Substitutions in a minibinder against a GYD domain-containing protein

The target was a GYD domain-containing protein, with the sequence: MLFMSLLSPKGKGREAIDYLKRLKAPKGITIHDVYVTIGRYDGVVVFEAPTPKTAMSFVVDVGIKTGYLIETLSAVPAKEV

The starting design was a 79-residue minibinder: HDEFEFEFEFESADEMARYILSQMRQLATFSELDGDRELREAVRRARREFRSSDPDEDELREYFEQLRQFHEAFMESDQ

Predicted complex (target, then binder):
């Protein structure tokens, strides 16, 4: 299953960006892309997980480590619809 | 490890409230994707109640515990 997590700033710092630059995929997660963004969000993580439970565990961990508030979207490539 | 047994350091009650609201929203979304409509509706109902409340410190801790219970129910679901 393909997911896109949008990272909202909480006013916490520069260390969150460094964490994103070093983000490692835990077991079961495939990270396709990590973006540092300019605008409403500070970053985007595009990843795959086998189940919603595995995805939720990953997203919660990223939120704890970065201090970002995270919105997660389930995604399908546009060519596949 | 259970992610909700991780040490949380909130700088304010407002920060804690925003985290709880955000996490309940995520749990409802993930419950829907997992096909657990009953859990989704329970989470959405609790979030509405929380959003309309003006919780004191003890009530805020109770909502955080409720969030933990919802997360546990989600992870233990056989969907």
């Amino acid at each position: 299953m393909l997911f896109m997590s949008l990272l909202s700033p909480k006013g916490k710092g520069r260390e969150a960006i460094d964490y994103l630059k070093r983000l490692k995929a835990p077991k079961g997660i495939t990270i396709h892309d990590v973006y540092v963004t300019i605008g409403r969000y500070d970053g985007v993580v595009v990843f795959e997980a086998p189940t919603p439970k595995t995805a939720m565990s990953f997203v919660v961990d990223v939120g704890i480590k970065t201090g970002y508030l995270i919105e997660t979207l389930s995604a399908v490539p546009a060519k596949e619809v | 490890h259970d992610e909700f047994e991780f040490e949380f350091e909130f700088e304010s009650a407002d920060e804690m409230a925003r985290y709880i609201l955000s996490q309940m929203r995520q749990l409802a979304t993930f419950s829907e994707l997992d096909g657990d409509r009953e859990l989704r509706e329970a989470v959405r109902r609790a979030r509405r109640e929380f959003r309309s409340s003006d919780p004191d410190e003890d009530e805020l801790r109770e909502y955080f515990e409720q969030l933990r219970q919802f997360h546990e129910a989600f992870m233990e679901s056989d969907q």

All structures and effects described here were computed rather than measured, and may not reflect real binding.

1. The first mutant carried L27A, in helix 1 of the binder, where Leu27 had rested against Met56 in a target helix. When L27A was introduced into the starting design, predicted binding was greatly weakened. The mutant could not be placed reliably on the target. Alanine was probably too short to cover the methionine, leaving a gap in the hydrophobic contact.

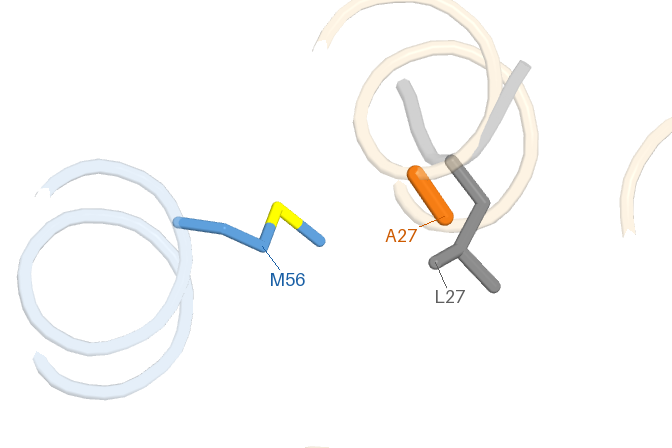
L27A beside target Met56, with the old side chain in gray, the new one in orange and the target in blue. The close-ups each come from a single predicted structure, whose polar contacts are dashed; only those that persist from model to model count as bonds in the text.

2. F30T replaced a phenylalanine in binder helix 1 that lay against target Phe3, Pro52, Ala55, Met56 and Thr72. Its effect was to reduce predicted binding sharply, and no dependable complex emerged. These target residues formed a largely nonpolar pocket between helix and strands, which a short, polar, β-branched threonine was unlikely to fill.

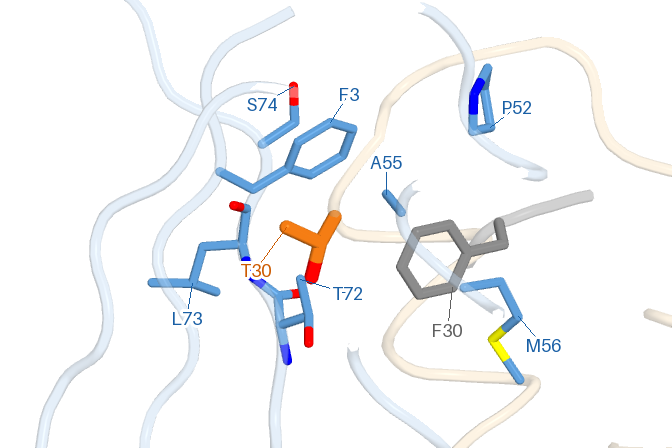
F30T, laid onto the earlier design's pose, with target Phe3, Pro52, Ala55, Met56 and Thr72 among the residues drawn.

3. T29D altered the neighbouring binder residue, Thr29, which only grazed target Thr72. For this mutant, predicted binding was much lower, and its position on the target was uncertain. So faint an original contact did not explain the loss, although aspartate's charge or its poor helix propensity may have contributed.

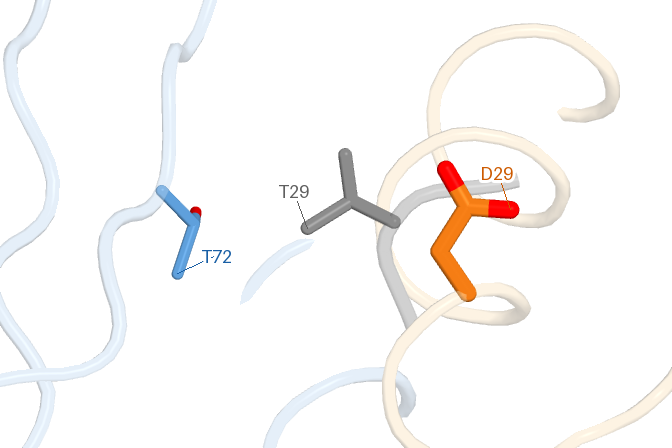
T29D beside target Thr72.

4. S22N changed a serine in binder helix 1 that had marginal contact with Leu69 and Ile70 on a target strand. When it was introduced, predicted binding improved. Asn22 lay against Leu69 and formed a hydrogen bond to the backbone of Ile70, suggesting that the longer side chain reached a strand that serine could only brush. This mutant became the parent, the best design so far and the basis for further substitutions.

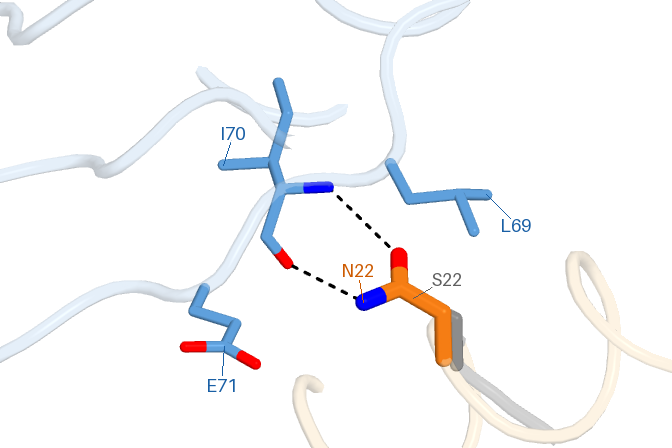
S22N with target Leu69, Ile70 and Glu71.

5. F4M lay in a loop near the binder's N-terminus, where Phe4 contacted target Val60. The substitution left predicted binding much as it was. Met4 made no persistent contact with the target, so the contact with Val60 appeared to contribute little. The parent was retained.

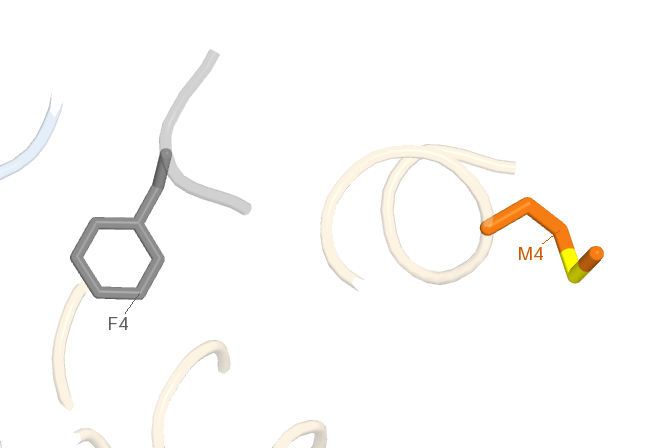
F4M, with the old binder laid onto the new pose and no target residue close enough to be drawn.

6. N22V replaced the binder asparagine that touched target Leu69 and hydrogen-bonded to the Ile70 backbone. For N22V, predicted binding was steady. Val22 kept the Leu69 contact without the hydrogen bond. Elsewhere, binder Arg18 settled against Leu69, and binder Gln26 lost contact with Ile70 but gained a hydrogen bond to the backbone of target Thr72. These adjustments may have offset the lost bond, which was evidently dispensable here. The parent kept Asn22.

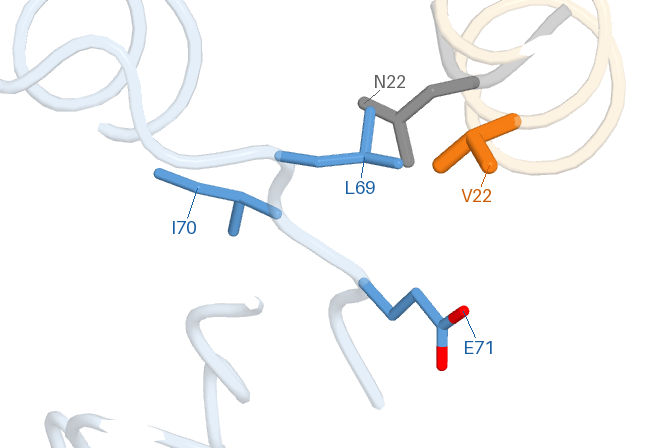
N22V with target Leu69, Ile70 and Glu71.

7. H71N fell in binder helix 3, where His71 lightly touched target Met56 and Val60. When it was introduced into the parent, predicted binding weakened. Asn71 retained only a faint contact with Met56, and binder Gln26 no longer lay against Met56 or Ile70. The histidine may therefore have helped to organize the surrounding interface, despite making little direct contact.

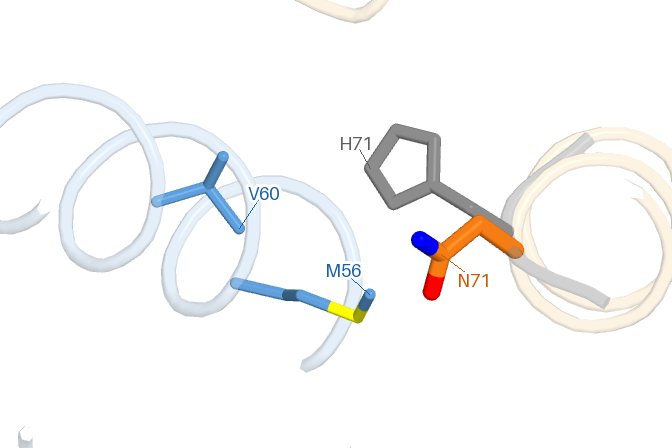
H71N with target Met56 and Val60.

8. R18M+N22L+M75V combined substitutions in binder helices 1 and 3. Arg18 had skimmed target Lys10 and Leu69, Asn22 had engaged Leu69 and the Ile70 backbone, and Met75 had lain against Lys53. Together they reduced predicted binding greatly, leaving no well-defined complex. The mutant gave up polar groups near the target strand and shortened the side chain beside Lys53, but these effects could not be separated.

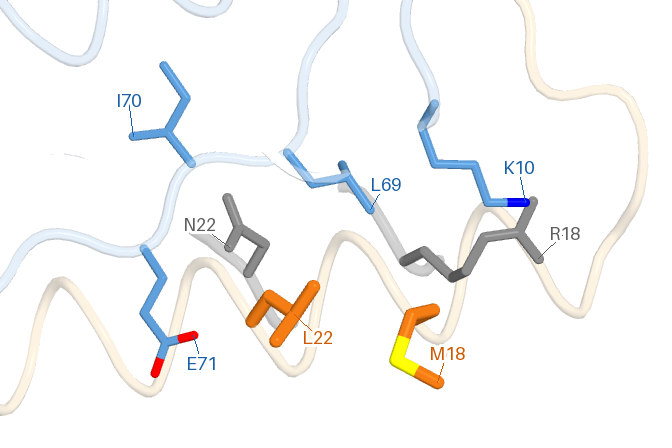
R18M and N22L with target Lys10, Leu69, Ile70 and Glu71.

9. Q26E changed a glutamine in binder helix 1 that contacted target Met56 and Ile70 and hydrogen-bonded to Thr72. For Q26E, predicted binding was higher. Glu26 lay instead along target Glu71 and Thr72, hydrogen-bonding to both the side chain and the backbone of the threonine. A carboxylate can accept bonds from a hydroxyl and a backbone NH at once, which probably anchored the helix more firmly despite the nearby acidic Glu71. This mutant became the parent.

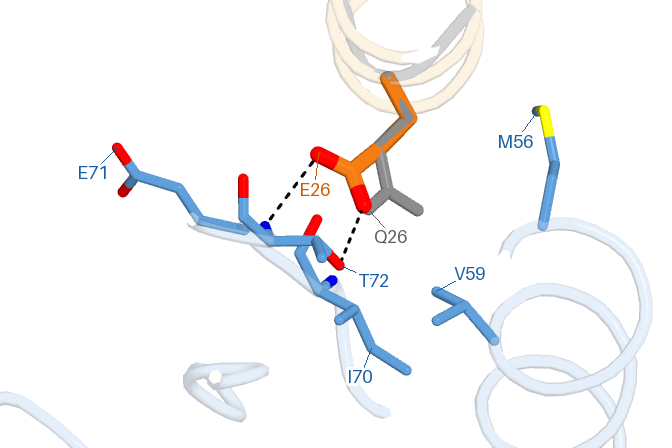
Q26E with target Met56, Val59, Ile70, Glu71 and Thr72.

10. F8P+F30M+R37H altered three parts of the binder. Phe8, in a loop, had contacted target Ile64; Phe30 had occupied the pocket of Phe3, Pro52, Ala55, Met56 and Thr72; and Arg37, in helix 2, had no lasting target contact. When the set was introduced, predicted binding improved. Pro8 only brushed Ile64, His37 likewise made no lasting contact, and Met30 touched the same pocket residues as phenylalanine. Binder Glu26 also gained contact with Met56. A flexible methionine may have allowed a closer fit, but no substitution could be credited alone. All three were carried into the new parent.

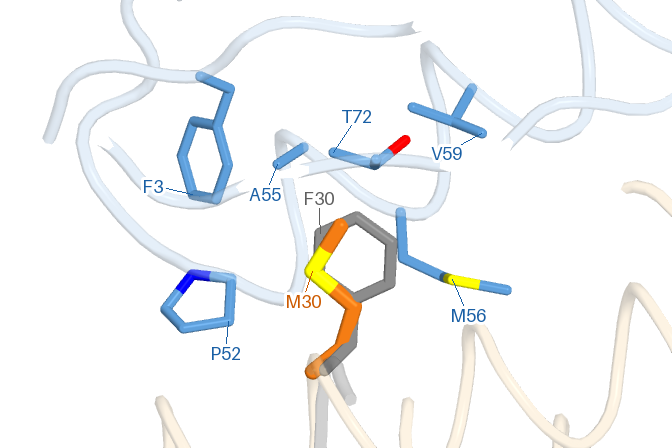
F30M with target Phe3, Pro52, Ala55, Met56, Val59 and Thr72.

11. N22L was next made alone, replacing the binder asparagine that met target Leu69 and the Ile70 backbone. It reduced predicted binding markedly. Leu22 touched target Leu69 and Glu71 but made no hydrogen bond. Because valine had been tolerated in an earlier parent, loss of that bond was an incomplete explanation. The larger leucine may have fitted poorly against the strand, or the bond may have mattered more in this parent, which was retained.

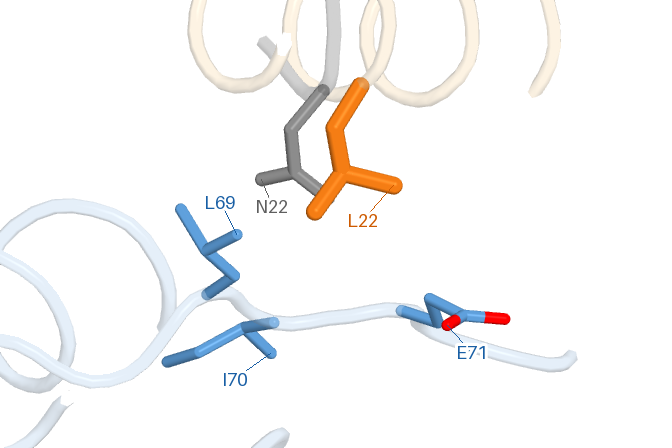
N22L with target Leu69, Ile70 and Glu71.

12. Y19P replaced a tyrosine in binder helix 1 that had slight contact with target Ile64 and Leu69. For Y19P, predicted binding was far lower. Pro19 did lie against Leu69, so the contacts offered little explanation. Proline lacks the backbone NH needed within a helix, and it probably distorted the helix that carried much of the interface.

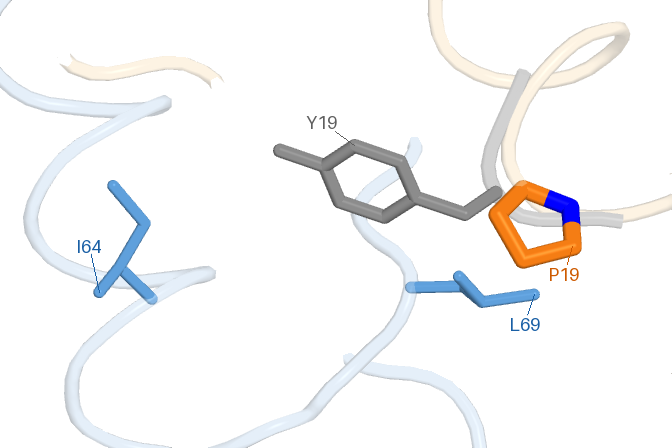
Y19P with target Ile64 and Leu69.

13. F74R lay in binder helix 3, where Phe74 covered target Pro52, Lys53 and Met56. When it was introduced into the parent, predicted binding weakened severely, and no trustworthy binding arrangement was found. Arginine presumably matched this nonpolar patch less well than an aromatic ring, while also bringing a positive charge close to Lys53.

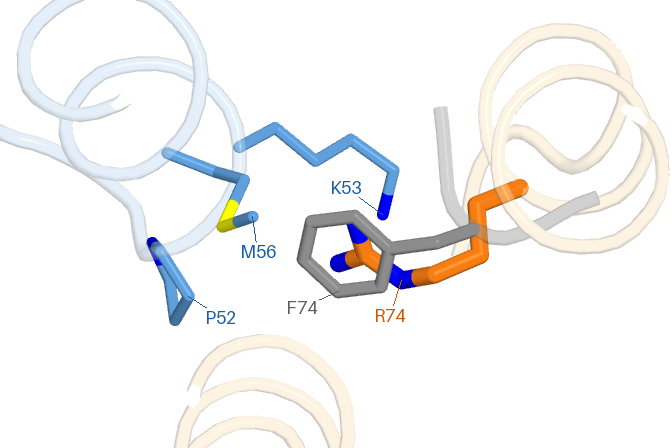
F74R, laid onto the earlier design's pose, with target Pro52, Lys53 and Met56.

14. M75K changed the next binder residue, Met75, which rested against target Lys53. Its effect was to reduce predicted binding. Lys75 made only glancing contact with Lys53. Methionine could lie along the hydrocarbon portion of the target lysine, whereas a second lysine was probably repelled by its charge.

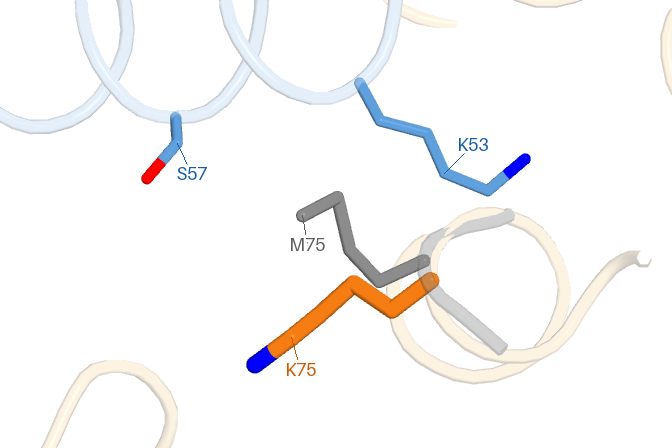
M75K with target Lys53 and Ser57.

15. L33I exchanged a leucine in binder helix 1 for its isomer. In the parent, Leu33 contacted target Met1, Phe3, Pro52 and Ser74. For L33I, predicted binding was lower. Ile33 kept Pro52 and Ser74 but lost Met1 and Phe3, suggesting that branching closer to the backbone denied it leucine's reach. Shape appeared to matter here even with size and hydrophobicity conserved.

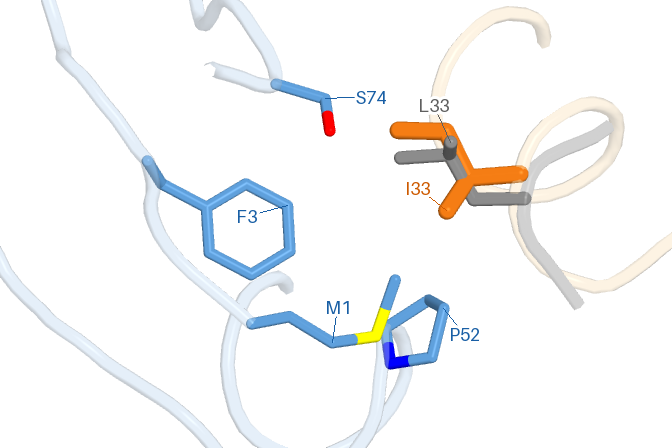
L33I with target Met1, Phe3, Pro52 and Ser74.

16. M30I replaced the binder methionine that sat among target Phe3, Pro52, Ala55, Met56 and Thr72. When it was introduced into the parent, predicted binding was greatly weakened. Ile30 touched only Pro52 and Met56, and binder Glu26 lost its contact with Met56. Like threonine, isoleucine is β-branched and reaches less far than phenylalanine or methionine, so the pocket seemed to require depth as well as nonpolar character.

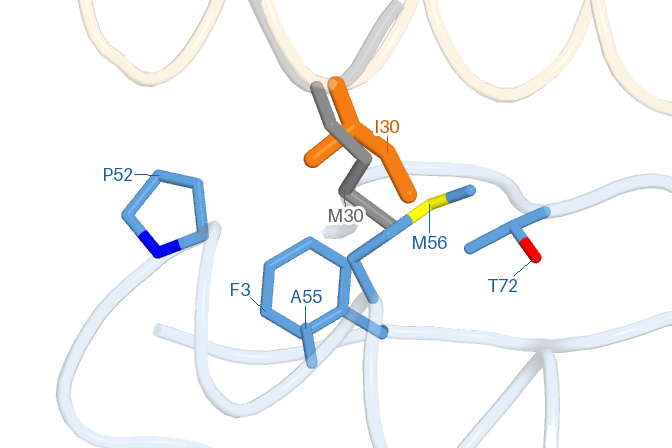
M30I with target Phe3, Pro52, Ala55, Met56 and Thr72.

The best design overall was mutant 10, which carried F8P+S22N+Q26E+F30M+R37H. It was predicted to bind far better than the starting design, and its interface was modelled with confidence.

Its sequence was: HDEFEFEPEFESADEMARYILNQMRELATMSELDGDHELREAVRRARREFRSSDPDEDELREYFEQLRQFHEAFMESDQ

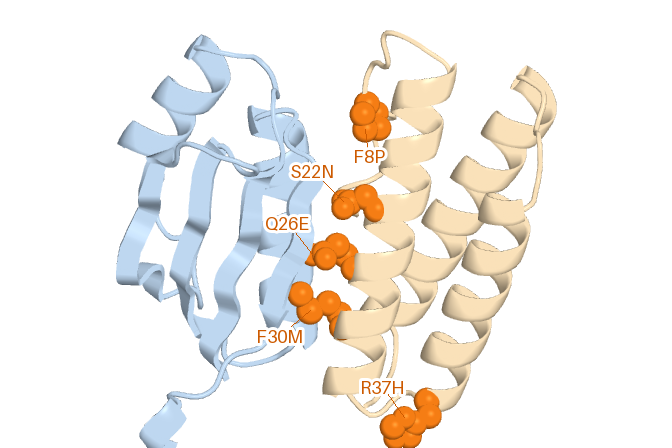
The final complex, with the target in pale blue, the binder in pale orange and the side chains that differ from the start as orange spheres.

The predictions favored a binder whose first helix laid hydrophobic side chains across the junction of the target's helix and strands. Binder position 30 was best served by a long nonpolar residue, methionine or phenylalanine, reaching into the pocket of target Phe3, Pro52, Ala55, Met56 and Thr72. Leucine was preferred at binder position 27, over Met56, and at 33, where it extended to Met1 and Phe3. Along the target strand, the favored residues were binder Glu26, bonded to Thr72, and a compact side chain at 22, with asparagine bonding to the Ile70 backbone and valine comparable when tested.

In binder helix 3, the predictions favored His71 beside target Met56, with nonpolar Phe74 and Met75 against the surface around Lys53. That lysine also formed a salt bridge with binder Asp34 and a hydrogen bond with the backbone of binder Ser77, although neither position was varied. The predictions disfavored positive charges facing Lys53, β-branched residues at binder positions 30 and 33, alanine at 27, leucine at 22, aspartate at 29, asparagine at 71, and proline at 19 within the main binding helix.